# Editing a minibinder against thioredoxin

The target is H-type thioredoxin from Morella rubra.

Target sequence: MGVIVVSTEKAWKEQLQRAKSAKTPTLVEFFCHSWGSASSDAVPVVAELASKYADATFLKVNLDVDVLMAVAEEWAVTATPSFFFLKEGNIVAKVAGSEATKLREAADKHLLVPGISRRYNVIRSHN

Starting binder: SREEELEKAFKKLYEKAAKKQGKSVKEIEEEHADPAQKIFDKFKEAMSKGEDGAFPYELQKEFKRLIQ

Structure prediction before any mutation:
């Protein structure tokens, strides 16, 4: 599936509903395209995670679009990039900034697909 | 450097605003020079103290409002 760039309110609503209905773990990144060169450190890490967690949904929300700024305010975004981990439409974790170690650790905890993606006892992995 | 990246981002945003307003980039930069410098300095301080790779969103919005 790869990373889906969300640039309209319609796309935002559609992608959230799809992820919620499919019950896929979801990573939402809020970014400002105009500040891209100043905040581009996350791109390689997000691509790595999208490859590793191919069954998860990865959304990248462009806050240069004015109507999407309202979503950022609703979600209390204080810095870009900011990353939100969702399960069944609920925010379960947040990472601010593009620090790779923190982002990888959060992804390892929150992007696993329970039941289907595991062939062994999850208790042994210590989430 | 992160400061150089911030300078590039400010310049790019000024170019976008200048085009939208039918102004030269120099004209719009001079119009906002003092408050823009204050915002730039706040960015530098926040970036030296904040989380790695994070750019304060309120300061981004403040600059956008300034140059509209």
């Amino acid at each position: 599936m790869g990373v889906i760039v969300v640039s309209t309110e319609k796309a935002w609503k559609e992608q959230l509903q799809r992820a919620k209905s499919a019950k896929t773990p979801t990573l939402v990144e809020f970014f400002c395209h105009s500040w891209g060169s100043a905040s581009s450190d996350a791109v390689p890490v997000v691509a790595e995670l999208a490859s590793k967690y191919a069954d998860a949904t990865f959304l990248k929300v462009n806050l240069d679009v004015d109507v999407l700024m309202a979503v950022a305010e609703e979600w209390a975004v204080t810095a870009t990039p900011s990353f939100f981990f969702l399960k069944e439409g609920n925010i379960v974790a947040k990472v601010a900034g593009s620090e790779a170690t923190k982002l990888r650790e959060a992804a390892d905890k929150h992007l696993l697909v329970p039941g289907i993606s595991r062939r062994y006892n999850v208790i042994r992995s210590h989430n | 450097s992160r400061e150089e990246e911030l300078e590039k981002a400010f310049k790019k945003l000024y170019e976008k605003a200048a085009k939208k307003q039918g102004k030269s980039v120099k004209e719009i930069e001079e119009e906002h020079a003092d408050p823009a410098q204050k915002i730039f300095d706040k960015f530098k301080e926040a970036m030296s103290k904040g989380e790695d790779g994070a750019f304060p969103y309120e300061l981004q919005k403040e600059f956008k409002r300034l140059i509209q």

None of these binders was made or tested in a lab; all structures and binding effects are predictions.

## The binder's helices and interface loop

Q: The first trial is L59G. What happens when the binder's Leu59, in helix 3 and without steady target contact, loses its side chain?

A: The edit is predicted to be very harmful. No reliable binding arrangement emerges, perhaps because flexible glycine weakens the binder's own helix.

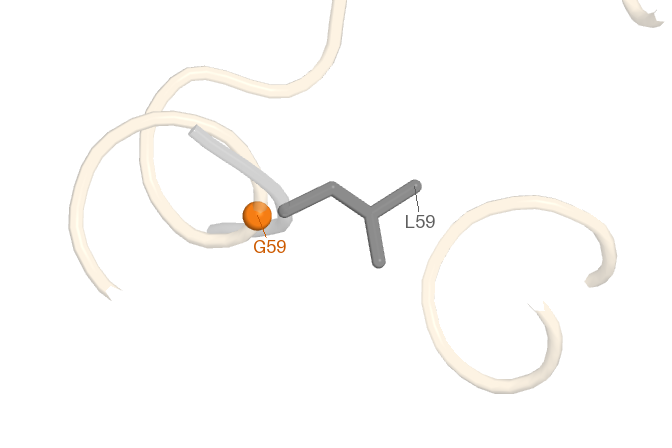
L59G, with no target residue near enough to draw; close-ups show old side chains in gray, new ones in orange and target residues in blue. The close-ups each come from a single predicted structure, whose polar contacts are dashed; a bond that most other predictions lack is treated as absent in the text.

Q: Binder Ala9, in helix 1, rests against the target's Trp35. How does A9L fare?

A: It gives a poorer predicted binder than the start. The placement becomes uncertain, suggesting too little room for leucine here.

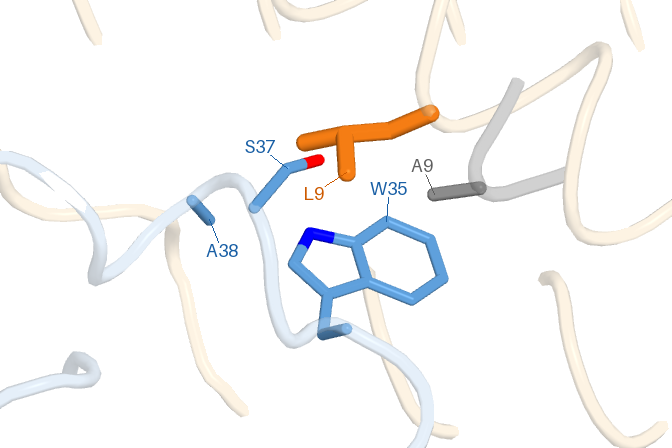
A9L beside target Trp35, Ser37 and Ala38.

Q: Pro56, in the binder's loop, only grazes target Thr78 and Ala79. What does P56R do?

A: It is predicted to be very harmful, leaving no convincing complex. Proline's rigidity may hold the loop in shape.

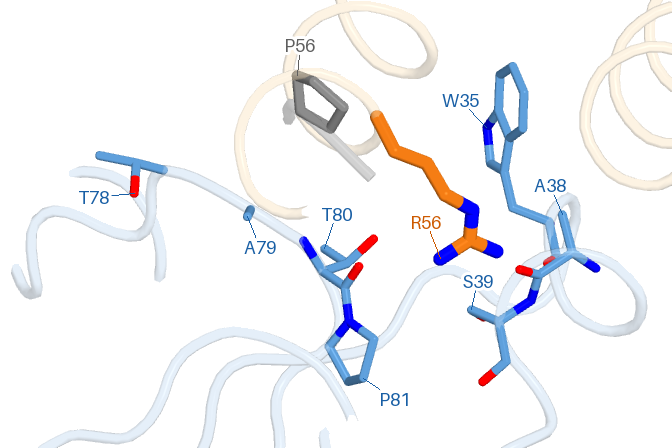
P56R overlaid on the earlier pose, near target Trp35, Thr78 and Ala79.

Q: Binder Tyr57, in helix 3, contacts target Cys32, Leu63, Ala72 and Val77 through Thr80. What about Y57V?

A: This is a better predicted binder and becomes the running best. Val57 keeps a backbone hydrogen bond to target Thr78 and sits against Met69, Thr78 and Ala79. Tyrosine may fit this largely nonpolar patch awkwardly despite touching more of it.

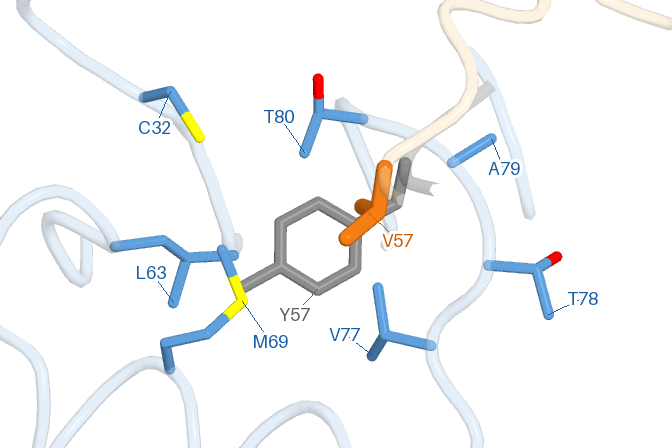
Y57V among target Leu63, Met69, Thr78 and Ala79.

Q: The binder loop's Asp52 touches target Gly97, bonds backbone to backbone with Ser98 and forms a salt bridge with Lys102. How does D52H compare?

A: It is predicted to be harmful. His52 merely brushes target Ser98, so losing the negative charge may loosen the loop.

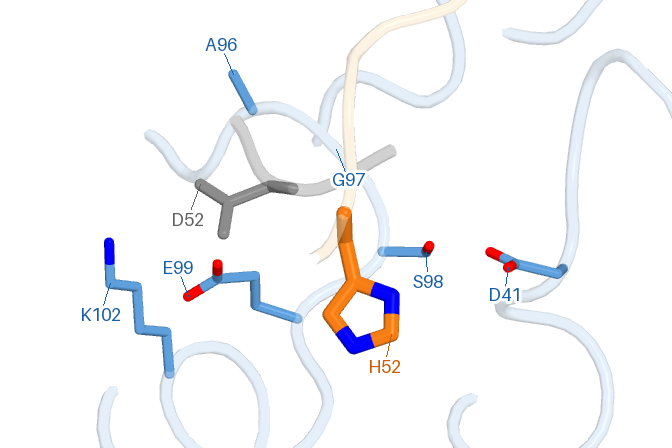
D52H near target Gly97, Ser98 and Lys102.

Q: The binder loop's Phe55 lies against target Trp35, Ala38 and Ser39, with a backbone hydrogen bond to Thr80. What follows from F55N?

A: The result is a much poorer predicted binder that cannot be placed reliably. Small, polar asparagine probably cannot replace the ring's packing.

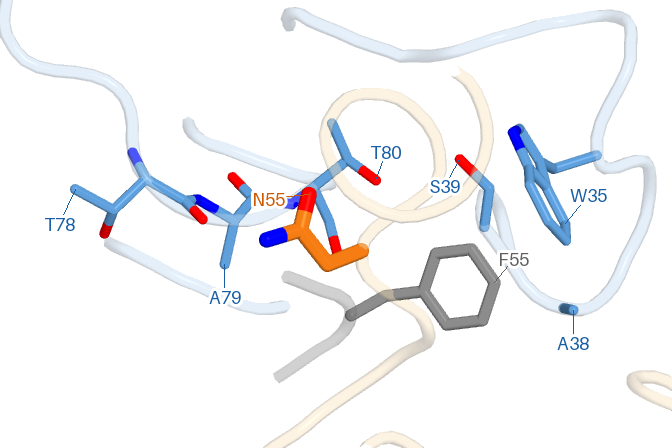
F55N overlaid on the earlier pose, with target Trp35, Ala38, Ser39 and Thr80.

## Around the target's Trp35, Asp64 and Glu73

Q: Binder Leu13, in helix 1, leans on target Trp35. What does L13H bring?

A: A poorer predicted binder. His13 touches target Ser34 as well as Trp35, but may give up hydrophobic contact without gaining a hydrogen bond in return.

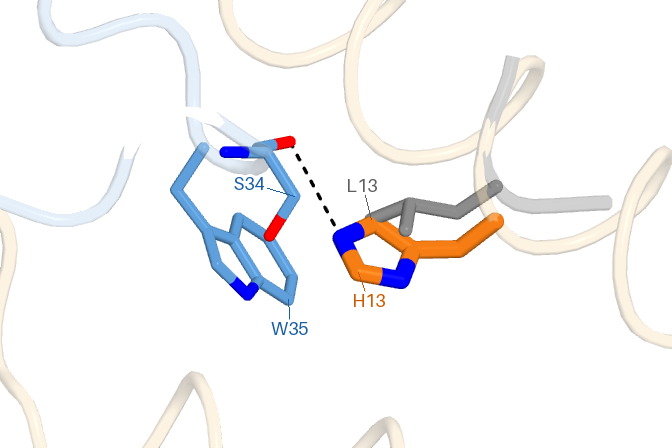
L13H beside target Ser34 and Trp35.

Q: Binder Phe43, in helix 2, contacts target Trp35, while Pro56 skims target Thr78 and Ala79, and Lys61 pairs with target Glu73. How does F43V+P56S+K61N fare?

A: The combination is predicted to be very harmful, and the complex becomes uncertain. Lost aromatic packing, loop stiffness or charge pairing could each contribute; this trial cannot separate them.

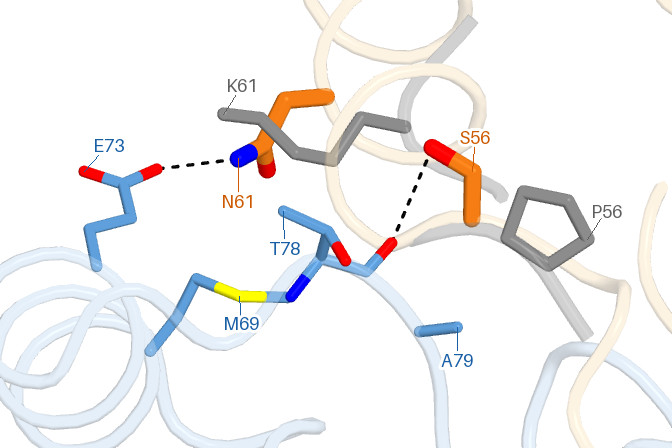
K61N and P56S with target Met69, Glu73, Thr78 and Ala79.

Q: What about K61I alone, replacing the binder's helix 3 lysine that forms the salt bridge to target Glu73?

A: It makes a much poorer predicted binder, with no dependable placement. Isoleucine cannot pair with glutamate, so the positive charge probably matters, which also fits the previous trial.

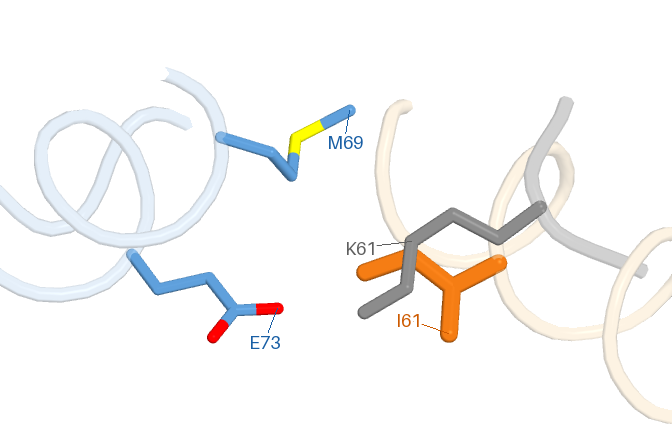
K61I near target Met69 and Glu73.

Q: Further along helix 3, binder Lys64 forms a salt bridge with target Asp64. What is the effect of K64F?

A: The edit is predicted to be harmful. Phe64 only skims target Ser34 and Trp35, apparently too little to repay the lost charge pair.

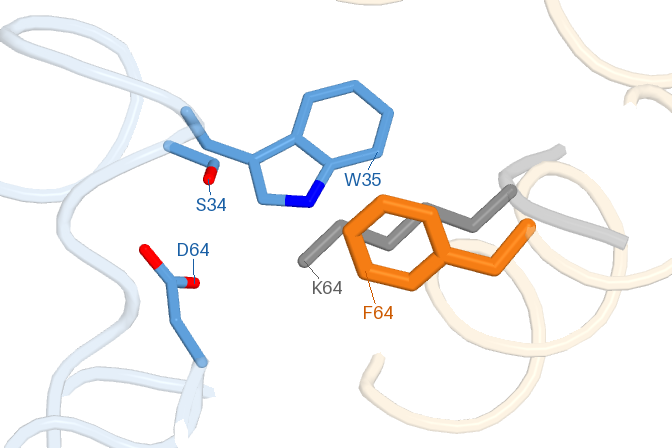
K64F with target Ser34, Trp35 and Asp64.

Q: L13E puts an acid in place of the binder's Leu13, against target Trp35. How does it do?

A: It is predicted to be helpful and joins Y57V in the running best. Glu13 contacts target Ser34 and Trp35 and hydrogen-bonds to both. Those bonds, which histidine did not make, may explain the difference.

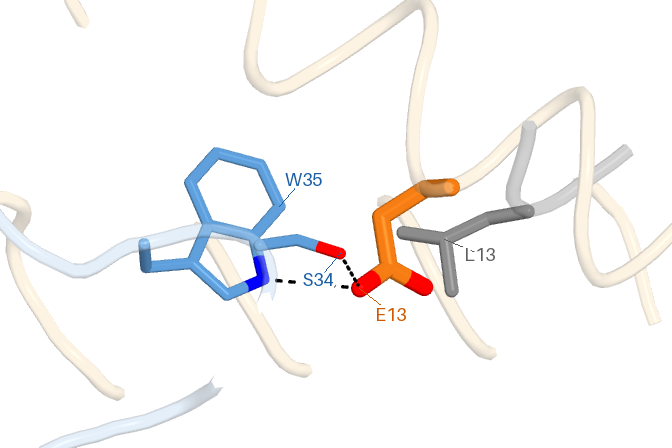
L13E beside target Ser34 and Trp35.

## The target's loops and the interface rim

Q: Binder Asp52 bonds to target Ser98, Val57 contacts target Met69, Thr78 and Ala79, and Leu59 has no steady target partner. What does D52H+V57Y+L59G do?

A: It yields a much poorer predicted binder than the running best. The backbone bonds at binder positions 52 and 57 survive, and Tyr57 trades target Met69 for Leu63 and Ala72. Each incoming residue was disfavored in an earlier comparison, so all may contribute.

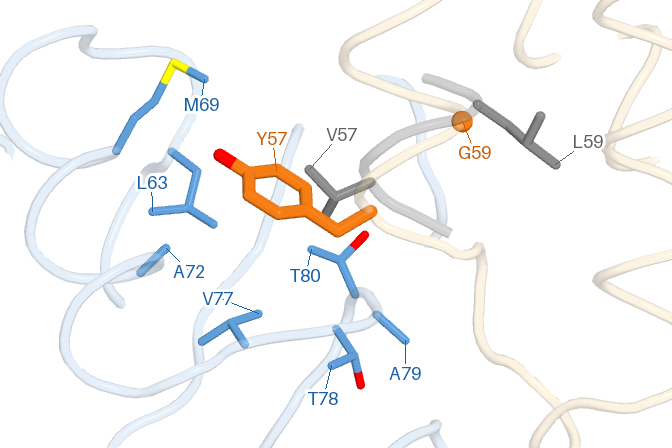
V57Y and L59G with target Leu63, Met69, Ala72 and Thr78.

Q: Binder Glu13 bonds to target Ser34 and Trp35, the loop's Ala54 touches target Ala79, and Val57 sits by target Met69. What comes of E13I+A54S+V57Y?

A: Together they are predicted to be very harmful. Ile13 retains only packing against target Trp35, Ser54 makes glancing contacts, and Tyr57 spreads over its original patch. The lost hydrogen bonds are a plausible cause, though no edit is isolated.

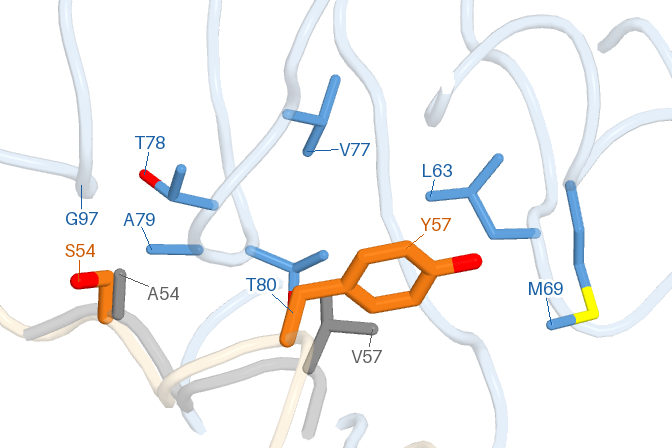
V57Y and A54S near target Leu63, Met69, Ala79 and Gly97.

Q: Binder Arg2, early in helix 1, just reaches target Ala38. Does R2K matter?

A: It is predicted to be harmless, with little change either way, and the running best stays. Lys2 has no lasting target contact, suggesting a peripheral position.

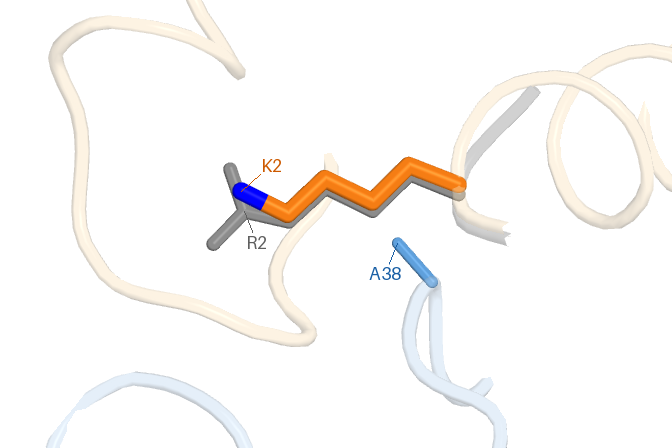
R2K near target Ala38.

Q: Binder Gln60, in helix 3, lies against target Trp35 and hydrogen-bonds to Thr80. How does Q60M compare?

A: This is a much poorer predicted binder, lacking a trustworthy bound arrangement. Methionine is similar in size but has no amide, so the hydrogen bond is probably important.

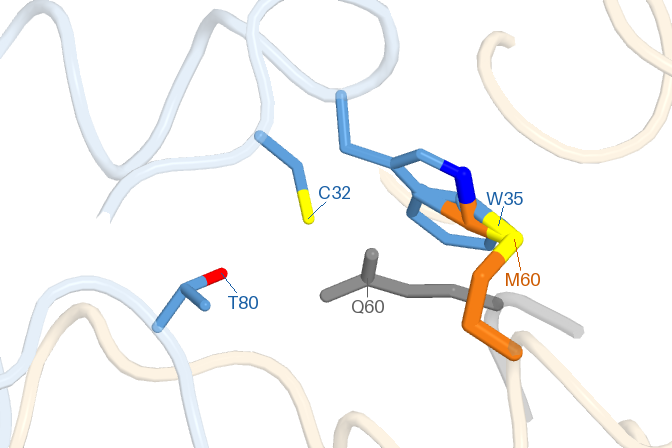
Q60M among target Cys32, Trp35 and Thr80.

Q: Binder Arg2 grazes target Ala38, His32 in helix 2 has no steady target contact, and Val57 meets target Met69, Thr78 and Ala79. What about R2K+H32F+V57W?

A: The set is predicted to be helpful and is carried into the running best. Trp57 keeps the backbone bond to target Thr78, covers Leu63, Met69, Ala72, Val77, Thr78 and Thr80, and hydrogen-bonds to Glu73. Binder Lys2 and Phe32 make no steady target contact. Tryptophan's mix of packing and polar bonding is a likely explanation, but an effect of Phe32 on the fold cannot be excluded.

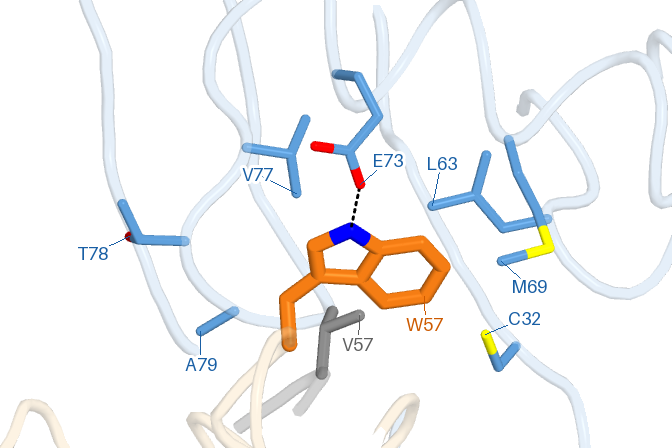
V57W among target Leu63, Met69, Glu73 and Thr78.

Q: Binder Lys16, in helix 1, forms a salt bridge with target Asp64. What does K16L change?

A: The edit is predicted to be very harmful. Leu16 only brushes target Ser34, and binder Trp57 loses its bond to target Glu73. The missing charge pair is the likeliest cause.

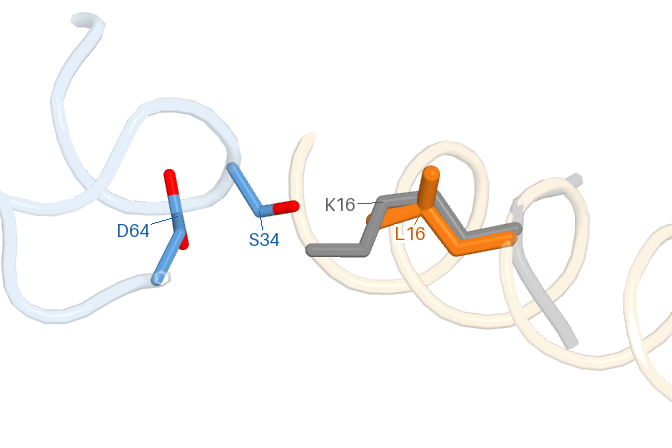
K16L near target Ser34 and Asp64.

## The whole interface

The overall best design carries R2K+L13E+H32F+Y57W. It is a far better predicted binder than the start, with a confidently modelled interface.

Final binder: SKEEELEKAFKKEYEKAAKKQGKSVKEIEEEFADPAQKIFDKFKEAMSKGEDGAFPWELQKEFKRLIQ

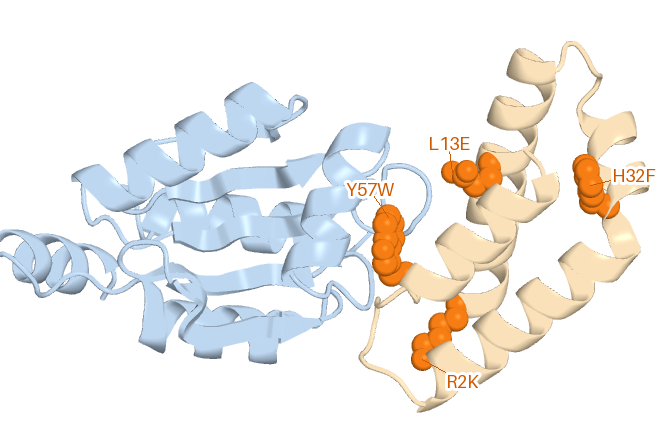
The final complex, with the target pale blue, the binder pale orange and side chains that differ from the start as orange spheres.

The predictions favor surrounding the target's Trp35 with the binder's small Ala9 and aromatic Phe10, Phe43, Phe55 and Phe63. They also favor well-placed polar groups there: binder Glu13 hydrogen-bonds to target Ser34, and Gln60 to target Trp35 and Thr80.

Backbone hydrogen bonds tie binder positions 52, 55 and 57 to target Ser98, Thr80 and Thr78, respectively. Aspartate is preferred to histidine at 52. At 57, valine does better than tyrosine, and the best design has tryptophan, which covers the nonpolar patch while reaching target Glu73.

Around this center, the predictions favor binder lysines at 16, 61 and 64, which end up facing target Asp64, Glu73 and Asp66. They argue against hydrophobic replacements for those lysines or Gln60, added bulk at Ala9, and loss of the Phe55 ring. They also favor keeping the binder's Pro56 and Leu59, which hardly meet the target but probably support the binder's shape.